User: The target is a Spy/CpxP family protein refolding chaperone from an unclassified Cupriavidus.

Target sequence: MGPDMMGGGMGPGMMGGYGEGHGMGMGAQHWARIPGMNLSDEQRAKINRIADDTRKAHCTTVGAMMDQQARLRDLYGAQKPDEAAIDDTYKTIGKLRSQMYDSTVDAHKRMEAVLTKEQQDVLHRYWR

Starting binder sequence: MAVLAYFFLDEWLPYLRLILENFKEAVKTGRHSKIAKEELKEVIEWMKEMLKELGDDSDEFKELFKEFKEIAEEFSK

Predicted starting complex, target first:
């Protein structure tokens, strides 16, 4: 469990609302810290929109994960073992993990596509 | 990729804690399965790849990785 947050960090995965001066994950400020990046206002807006959309999708996936965690709790607490149901639940959890990974990779690719060729070269030199 | 490691750091830490709690419950009950062990192995290998990119940049991620490894040791008993 992440912090017991109520606002911009609702639930564990809803903590993506960490707006402040030290860069926030996928947002434009994260990219702007890279020396020589020099993002335009239009690029910042596009990157921030992609980040916001991705955060919203991740919140949905975390909610589904919490449902699966509750199901595991009930299955582990049950008087009769139900190994098939436990296995199915872990398979669903793995699928949800894969969805978050794919979404993160996709968001990064879309943000990188906002950059000019010169900016992409700066990025690749910085992160090798 | 280094940029991917930073994306995972901010977006995945709360999610990794949820996964960790699932595995702790499996150890506590002794009712863990082959699928649970396979999933834990995949998470650990993924975290190893992220640590190559992050190095010492996140104490919280390193702490979580340590906890996952402790669970894997419990599954081996």

All structures and binding effects here come from computation, not measurement.

The first step is E49→Y, at a position in the binder's second helix with no lasting target contact. I only have budget for edits predicted to improve binding. Does it qualify?

Advisor: It doesn't; predicted binding is flat. The tyrosine finds no steady partner either, so its ring probably has little to contribute here. The starting design remains the parent sequence.

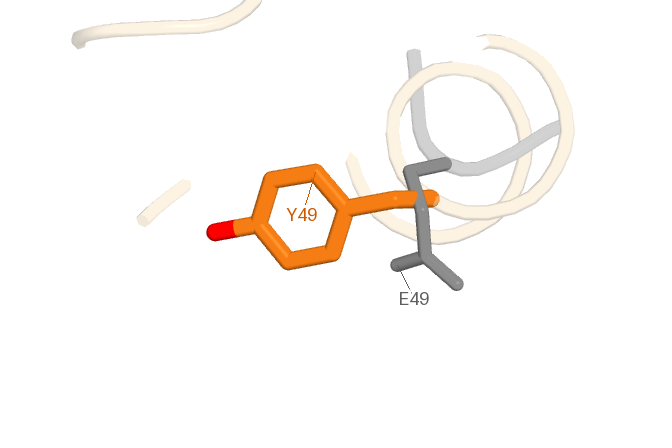
E49→Y has no target residue near enough to draw; close-ups show old side chains gray, new ones orange and target residues blue. Each close-up shows one of several predicted models, with close polar atoms joined by dashes; only those that persist from model to model count as bonds in the text.

User: L4, in the binder's opening loop, touches target V105 and H108. Is it true that L4→F would leave predicted binding unaffected?

Advisor: Yes, essentially unaffected. Phenylalanine keeps both partners and adds target Y101 and T104, but binder A2 and Y6 lose contacts, which may cancel the gain. L4 stays.

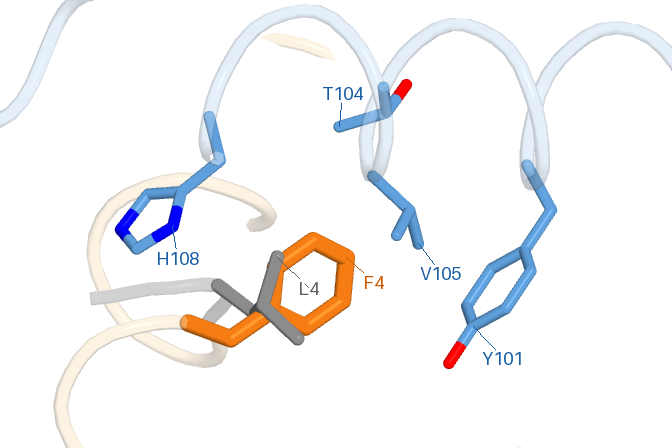
L4→F with target Y101, T104, V105 and H108.

User: P14, in the binder's first helix, has no steady target contact. With P14→A, is the binder predicted to become less sticky?

Advisor: No, it becomes stickier in the prediction. Alanine only grazes target V62, but the binder repositions: its F8 reaches target H58, while its V3 leaves target H108 and W127. Proline lacks the backbone NH that a helix uses for hydrogen bonding, so replacing it plausibly lets this helix sit better. The edit joins the parent sequence.

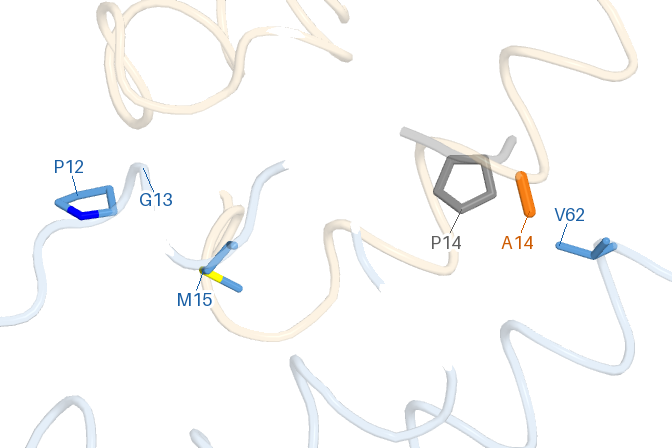
P14→A with target P12, G13, M15 and V62.

User: Binder V3, in the opening loop, now lacks a steady partner. Does V3→F lose predicted affinity?

Advisor: No, it gains predicted affinity. The phenylalanine lies against target Y101, probably because its larger, aromatic side chain spans a gap that valine cannot. The parent sequence now carries P14→A and V3→F.

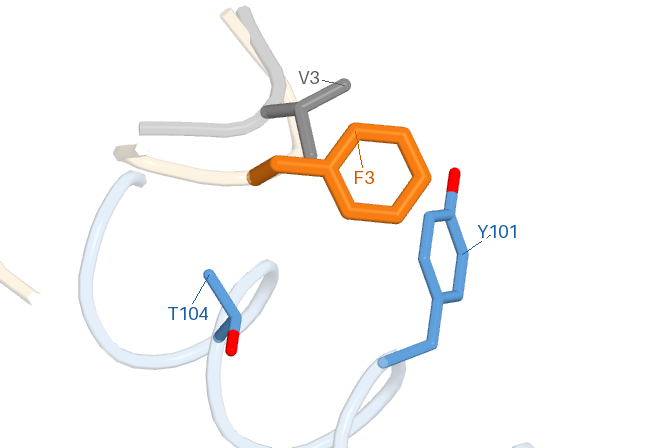
V3→F with target Y101 and T104.

User: F7, in the binder's first helix, touches target G27, W31 and M111, and its backbone hydrogen-bonds to target R55. Rank F7→L against the parent sequence: which is predicted to bind more strongly?

Advisor: The parent sequence is. Leucine keeps target M111 and meets H108, but loses G27, W31 and the R55 bond. Being hydrophobic is apparently not enough; this site seems to suit the flat phenyl ring. F7 stays.

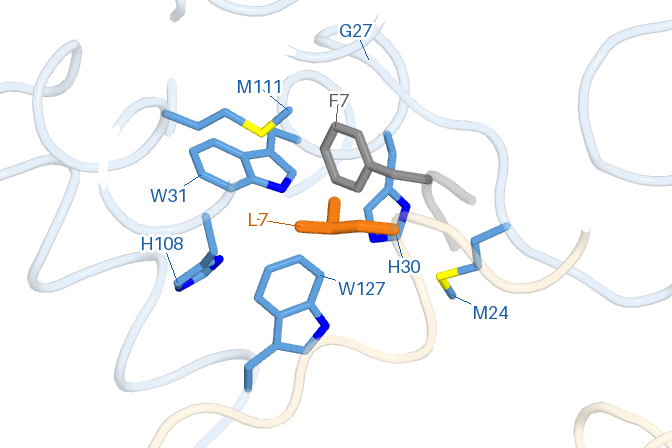
F7→L with target G27, W31, H108 and M111 among the surrounding residues.

User: E42, in the binder's second helix, rests against target R97. Does E42→K qualify as a predicted improvement?

Advisor: It doesn't; computed binding is level. Lysine still touches target R97, despite bringing two positive charges together. These flexible side chains may keep their tips far enough apart to limit repulsion. The edit is not kept.

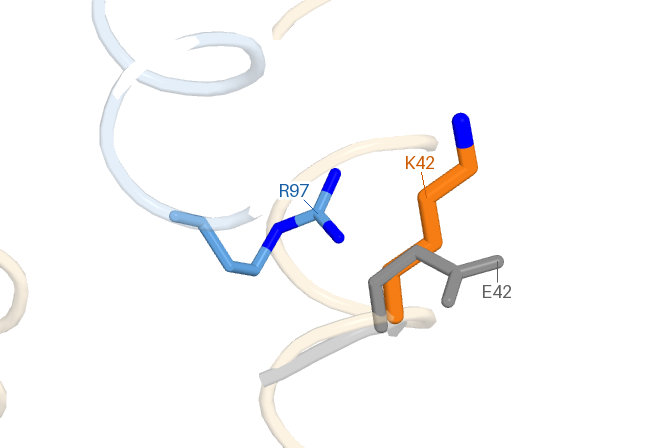
E42→K with target R97.

User: L18, in the binder's first helix, contacts target V62, M65 and M66. Would L18→E leave predicted binding unaffected?

Advisor: No, predicted binding drops sharply. Glutamate touches only target Q69, the binder shifts, and its E11 loses a salt bridge with target R55. A valine and two methionines form a greasy patch that probably needs a nonpolar partner and offers a charge no compensation. L18 stays.

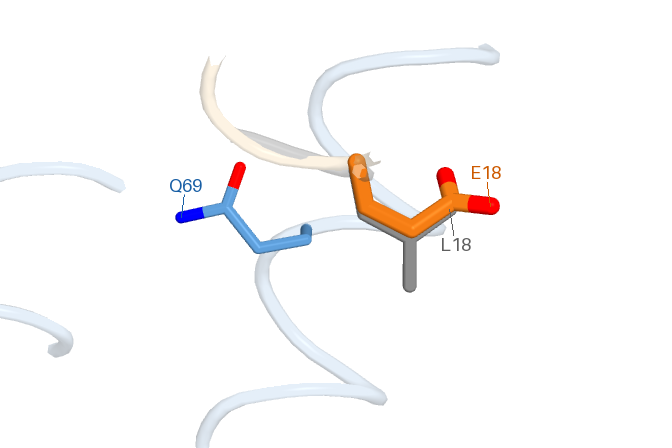
L18→E with target Q69, the old binder overlaid on the new pose.

User: In the current parent sequence, L4 touches target T104, A107, H108 and M111. Does L4→I make the modelled binder less sticky?

Advisor: Yes, less sticky in the model. Isoleucine holds target T104 and H108 but misses A107 and M111. It branches closer to the backbone than leucine or the phenylalanine tolerated earlier, which may limit its reach. L4 is retained.

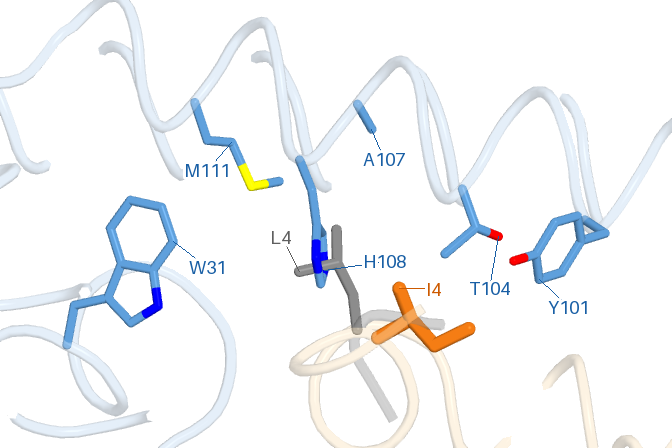
L4→I with target T104, A107, H108 and M111 among the surrounding residues.

User: D57 lies in a binder loop with no steady target contact. Does D57→T lose predicted affinity?

Advisor: Yes, predicted affinity falls. Threonine has no steady partner either, and binder F8 and W12 actually gain contacts, so the interface doesn't explain the loss. Aspartate might help shape the loop, but that is a guess. D57 stays.

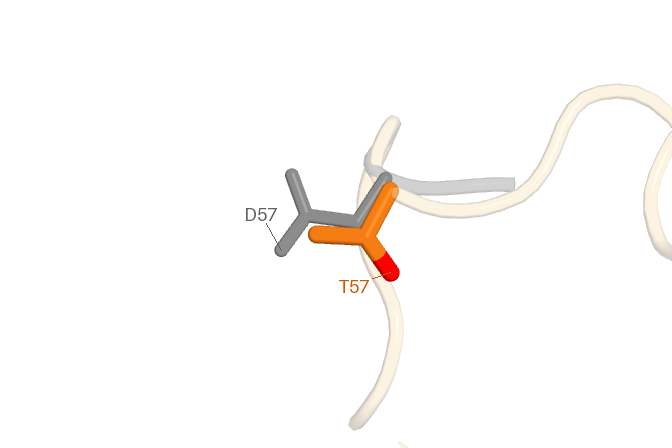
D57→T, the old binder overlaid on the new pose, with no target residue near enough to draw.

User: E39, in the binder's second helix, touches target I93 and forms a salt bridge with target R97. Which ranks higher for predicted binding, E39→L or the parent sequence?

Advisor: Neither; they look equivalent. Leucine gives up the salt bridge but contacts target Y90 and I93, while binder E42 takes over the pairing with R97. The nonpolar contact and the substitute bridge may together cover the loss. The parent sequence is unchanged.

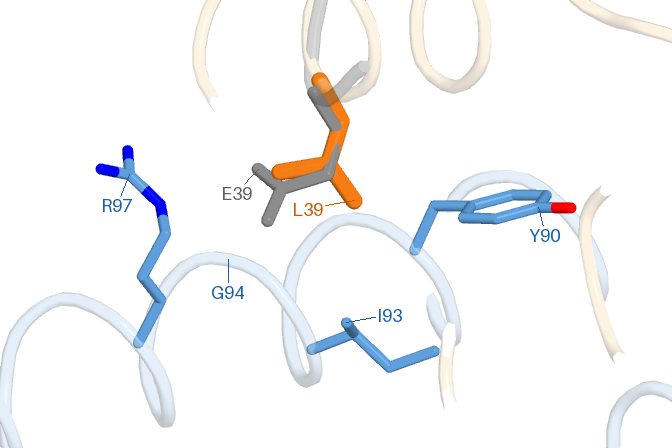
E39→L with target Y90, I93, G94 and R97.

User: Binder F7 sits against target G27, W31 and M111, with its backbone bond to R55. Does F7→Y earn a place in my budget for predicted improvements?

Advisor: It doesn't; predicted binding falls steeply. Tyrosine keeps target W31 and meets H108, but loses G27, M111 and the R55 bond. Neighboring binder F8 also leaves target A51 and R55. The added hydroxyl probably fits poorly in this largely nonpolar site and displaces the ring. F7 stays.

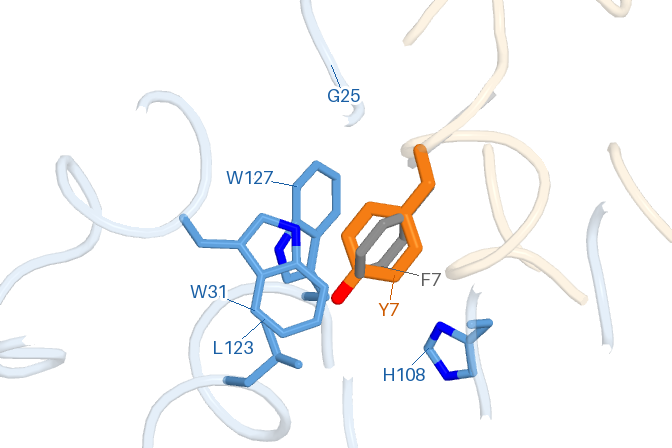
F7→Y with target G25, W31, H108, L123 and W127, the old binder overlaid on the new pose.

User: At the same position, facing target G27, W31 and M111, is it true that F7→W would leave predicted binding unaffected?

Advisor: No, predicted binding is far weaker. Tryptophan retains only target M111, the binder moves, and its L4, Y6 and F8 each lose a contact. The double ring is probably too bulky. Together with leucine and tyrosine, this suggests a site selective for phenylalanine's shape, so F7 remains.

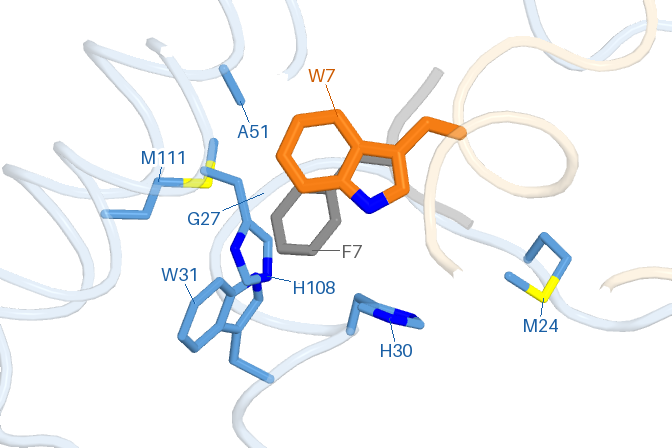
F7→W with target G27, W31 and M111 among the surrounding residues.

User: Binder E39 still contacts target I93 and pairs with R97. With E39→P, is the binder expected to become less sticky?

Advisor: Yes, it is expected to be much less sticky. Proline touches only target Y90. The pose changes, and binder R31 and S33 lose their hold on target Y76 and D87, respectively. Since leucine is tolerated here, distortion of the helix is a likelier cause than the missing charge. E39 stays.

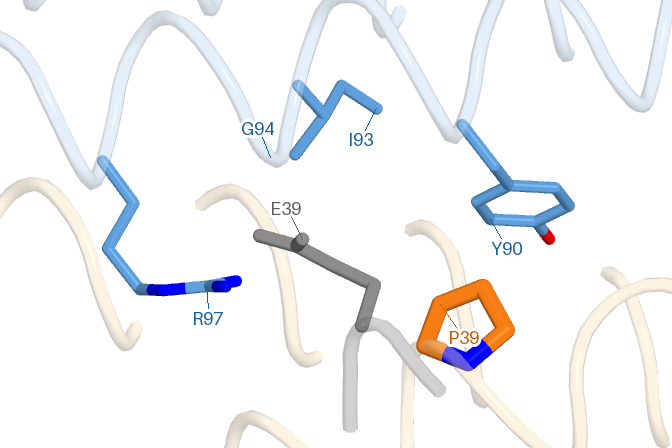
E39→P with target Y90, I93, G94 and R97.

User: Binder L18 covers target V62, M65 and M66. Does L18→T lose predicted affinity?

Advisor: Yes, a great deal of predicted affinity is lost. Threonine touches target M66 and Q69 but not V62 or M65, and as the binder shifts, its F7 leaves target W31. Neutral threonine and charged glutamate both fare badly, which suggests that leucine's hydrophobic coverage is what matters. L18 is kept.

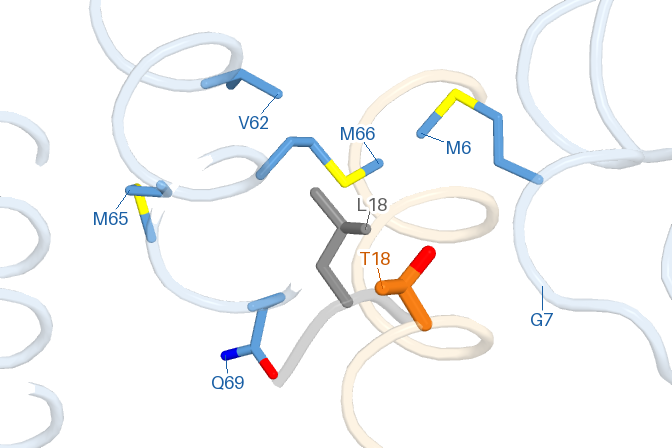
L18→T with target V62, M65, M66 and Q69 among the surrounding residues.

User: R31, in the loop between the binder's first two helices, hydrogen-bonds to target Y76 and touches both it and P81. Rank R31→I against the parent sequence: which is predicted to bind more strongly?

Advisor: The variant appears stronger in the prediction. Isoleucine loses those hydrogen bonds but keeps contact with target Y76 and P81 and adds E83. Elsewhere, binder Y15 gains a hydrogen bond to the backbone of target I93. A compact nonpolar side chain may suit the tyrosine and proline rings better than a long, charged one. The edit enters the parent sequence.

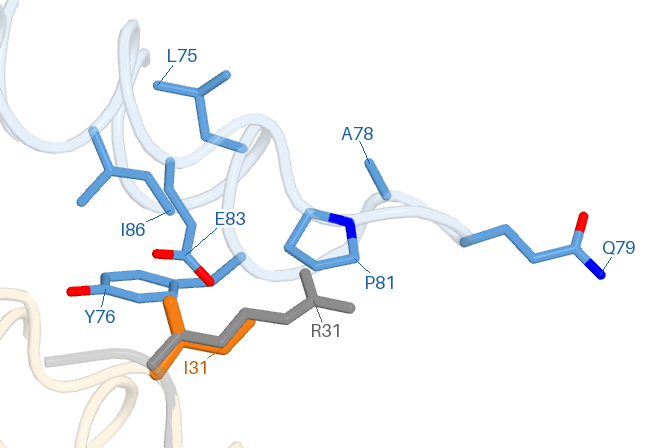
R31→I with target Y76, P81 and E83 among the surrounding residues.

User: Y15, in the binder's first helix, touches target M65, R97 and M100, besides making that bond to I93. Does Y15→F qualify as a predicted improvement?

Advisor: It doesn't; predicted binding goes down. Phenylalanine keeps those three partners and adds target T61, V62 and L96, but has no hydroxyl to bond with I93. Binder F3 also leaves target Y101. The hydrogen bond may hold the ring in a position worth more than the extra contacts. Y15 stays.

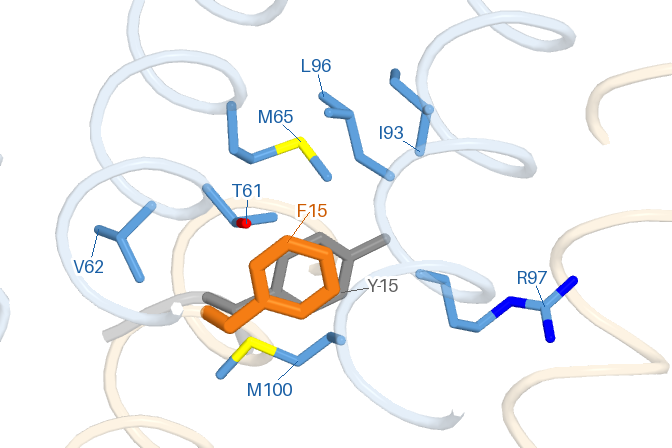
Y15→F with target T61, V62, M65, I93, L96, R97 and M100.

User: Which design is best overall?

Advisor: The one combining P14→A, V3→F and R31→I. Its predicted binding is far better than the starting design's, and its modelled interface is confident.

Final binder sequence: MAFLAYFFLDEWLAYLRLILENFKEAVKTGIHSKIAKEELKEVIEWMKEMLKELGDDSDEFKELFKEFKEIAEEFSK

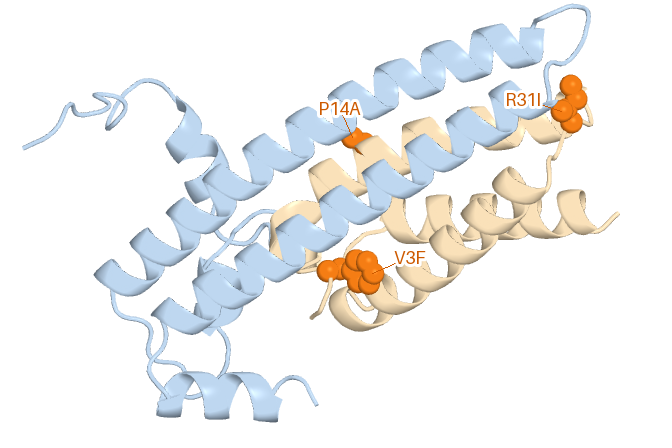
The final complex, with the target pale blue, the binder pale orange and side chains that differ from the start as orange spheres.

User: What does this target want from a binder?

Advisor: The predictions favor a mostly hydrophobic, closely fitting face on the binder's first helix. Binder F7 supplies a phenyl ring for target W31 and M111, L18 covers the target's methionine patch at M65 and M66, and Y15 offers a ring plus a hydroxyl for the target's I93 backbone. Binder F8, E11 and W12 also line the interface, though no edit tests them.

In the binder's loops, the predictions favor an aromatic at position 3 against target Y101, leucine at 4 by target T104 and H108, and isoleucine at 31 against target Y76 and P81. Charge near target R97 seems negotiable, since E39→L and E42→K are each tolerated separately.

They argue against proline at helical positions 14 and 39, polar residues at 18, leucine or larger aromatics at 7, isoleucine at 4, phenylalanine at 15, and threonine at 57, even though that position makes no steady contact with the target.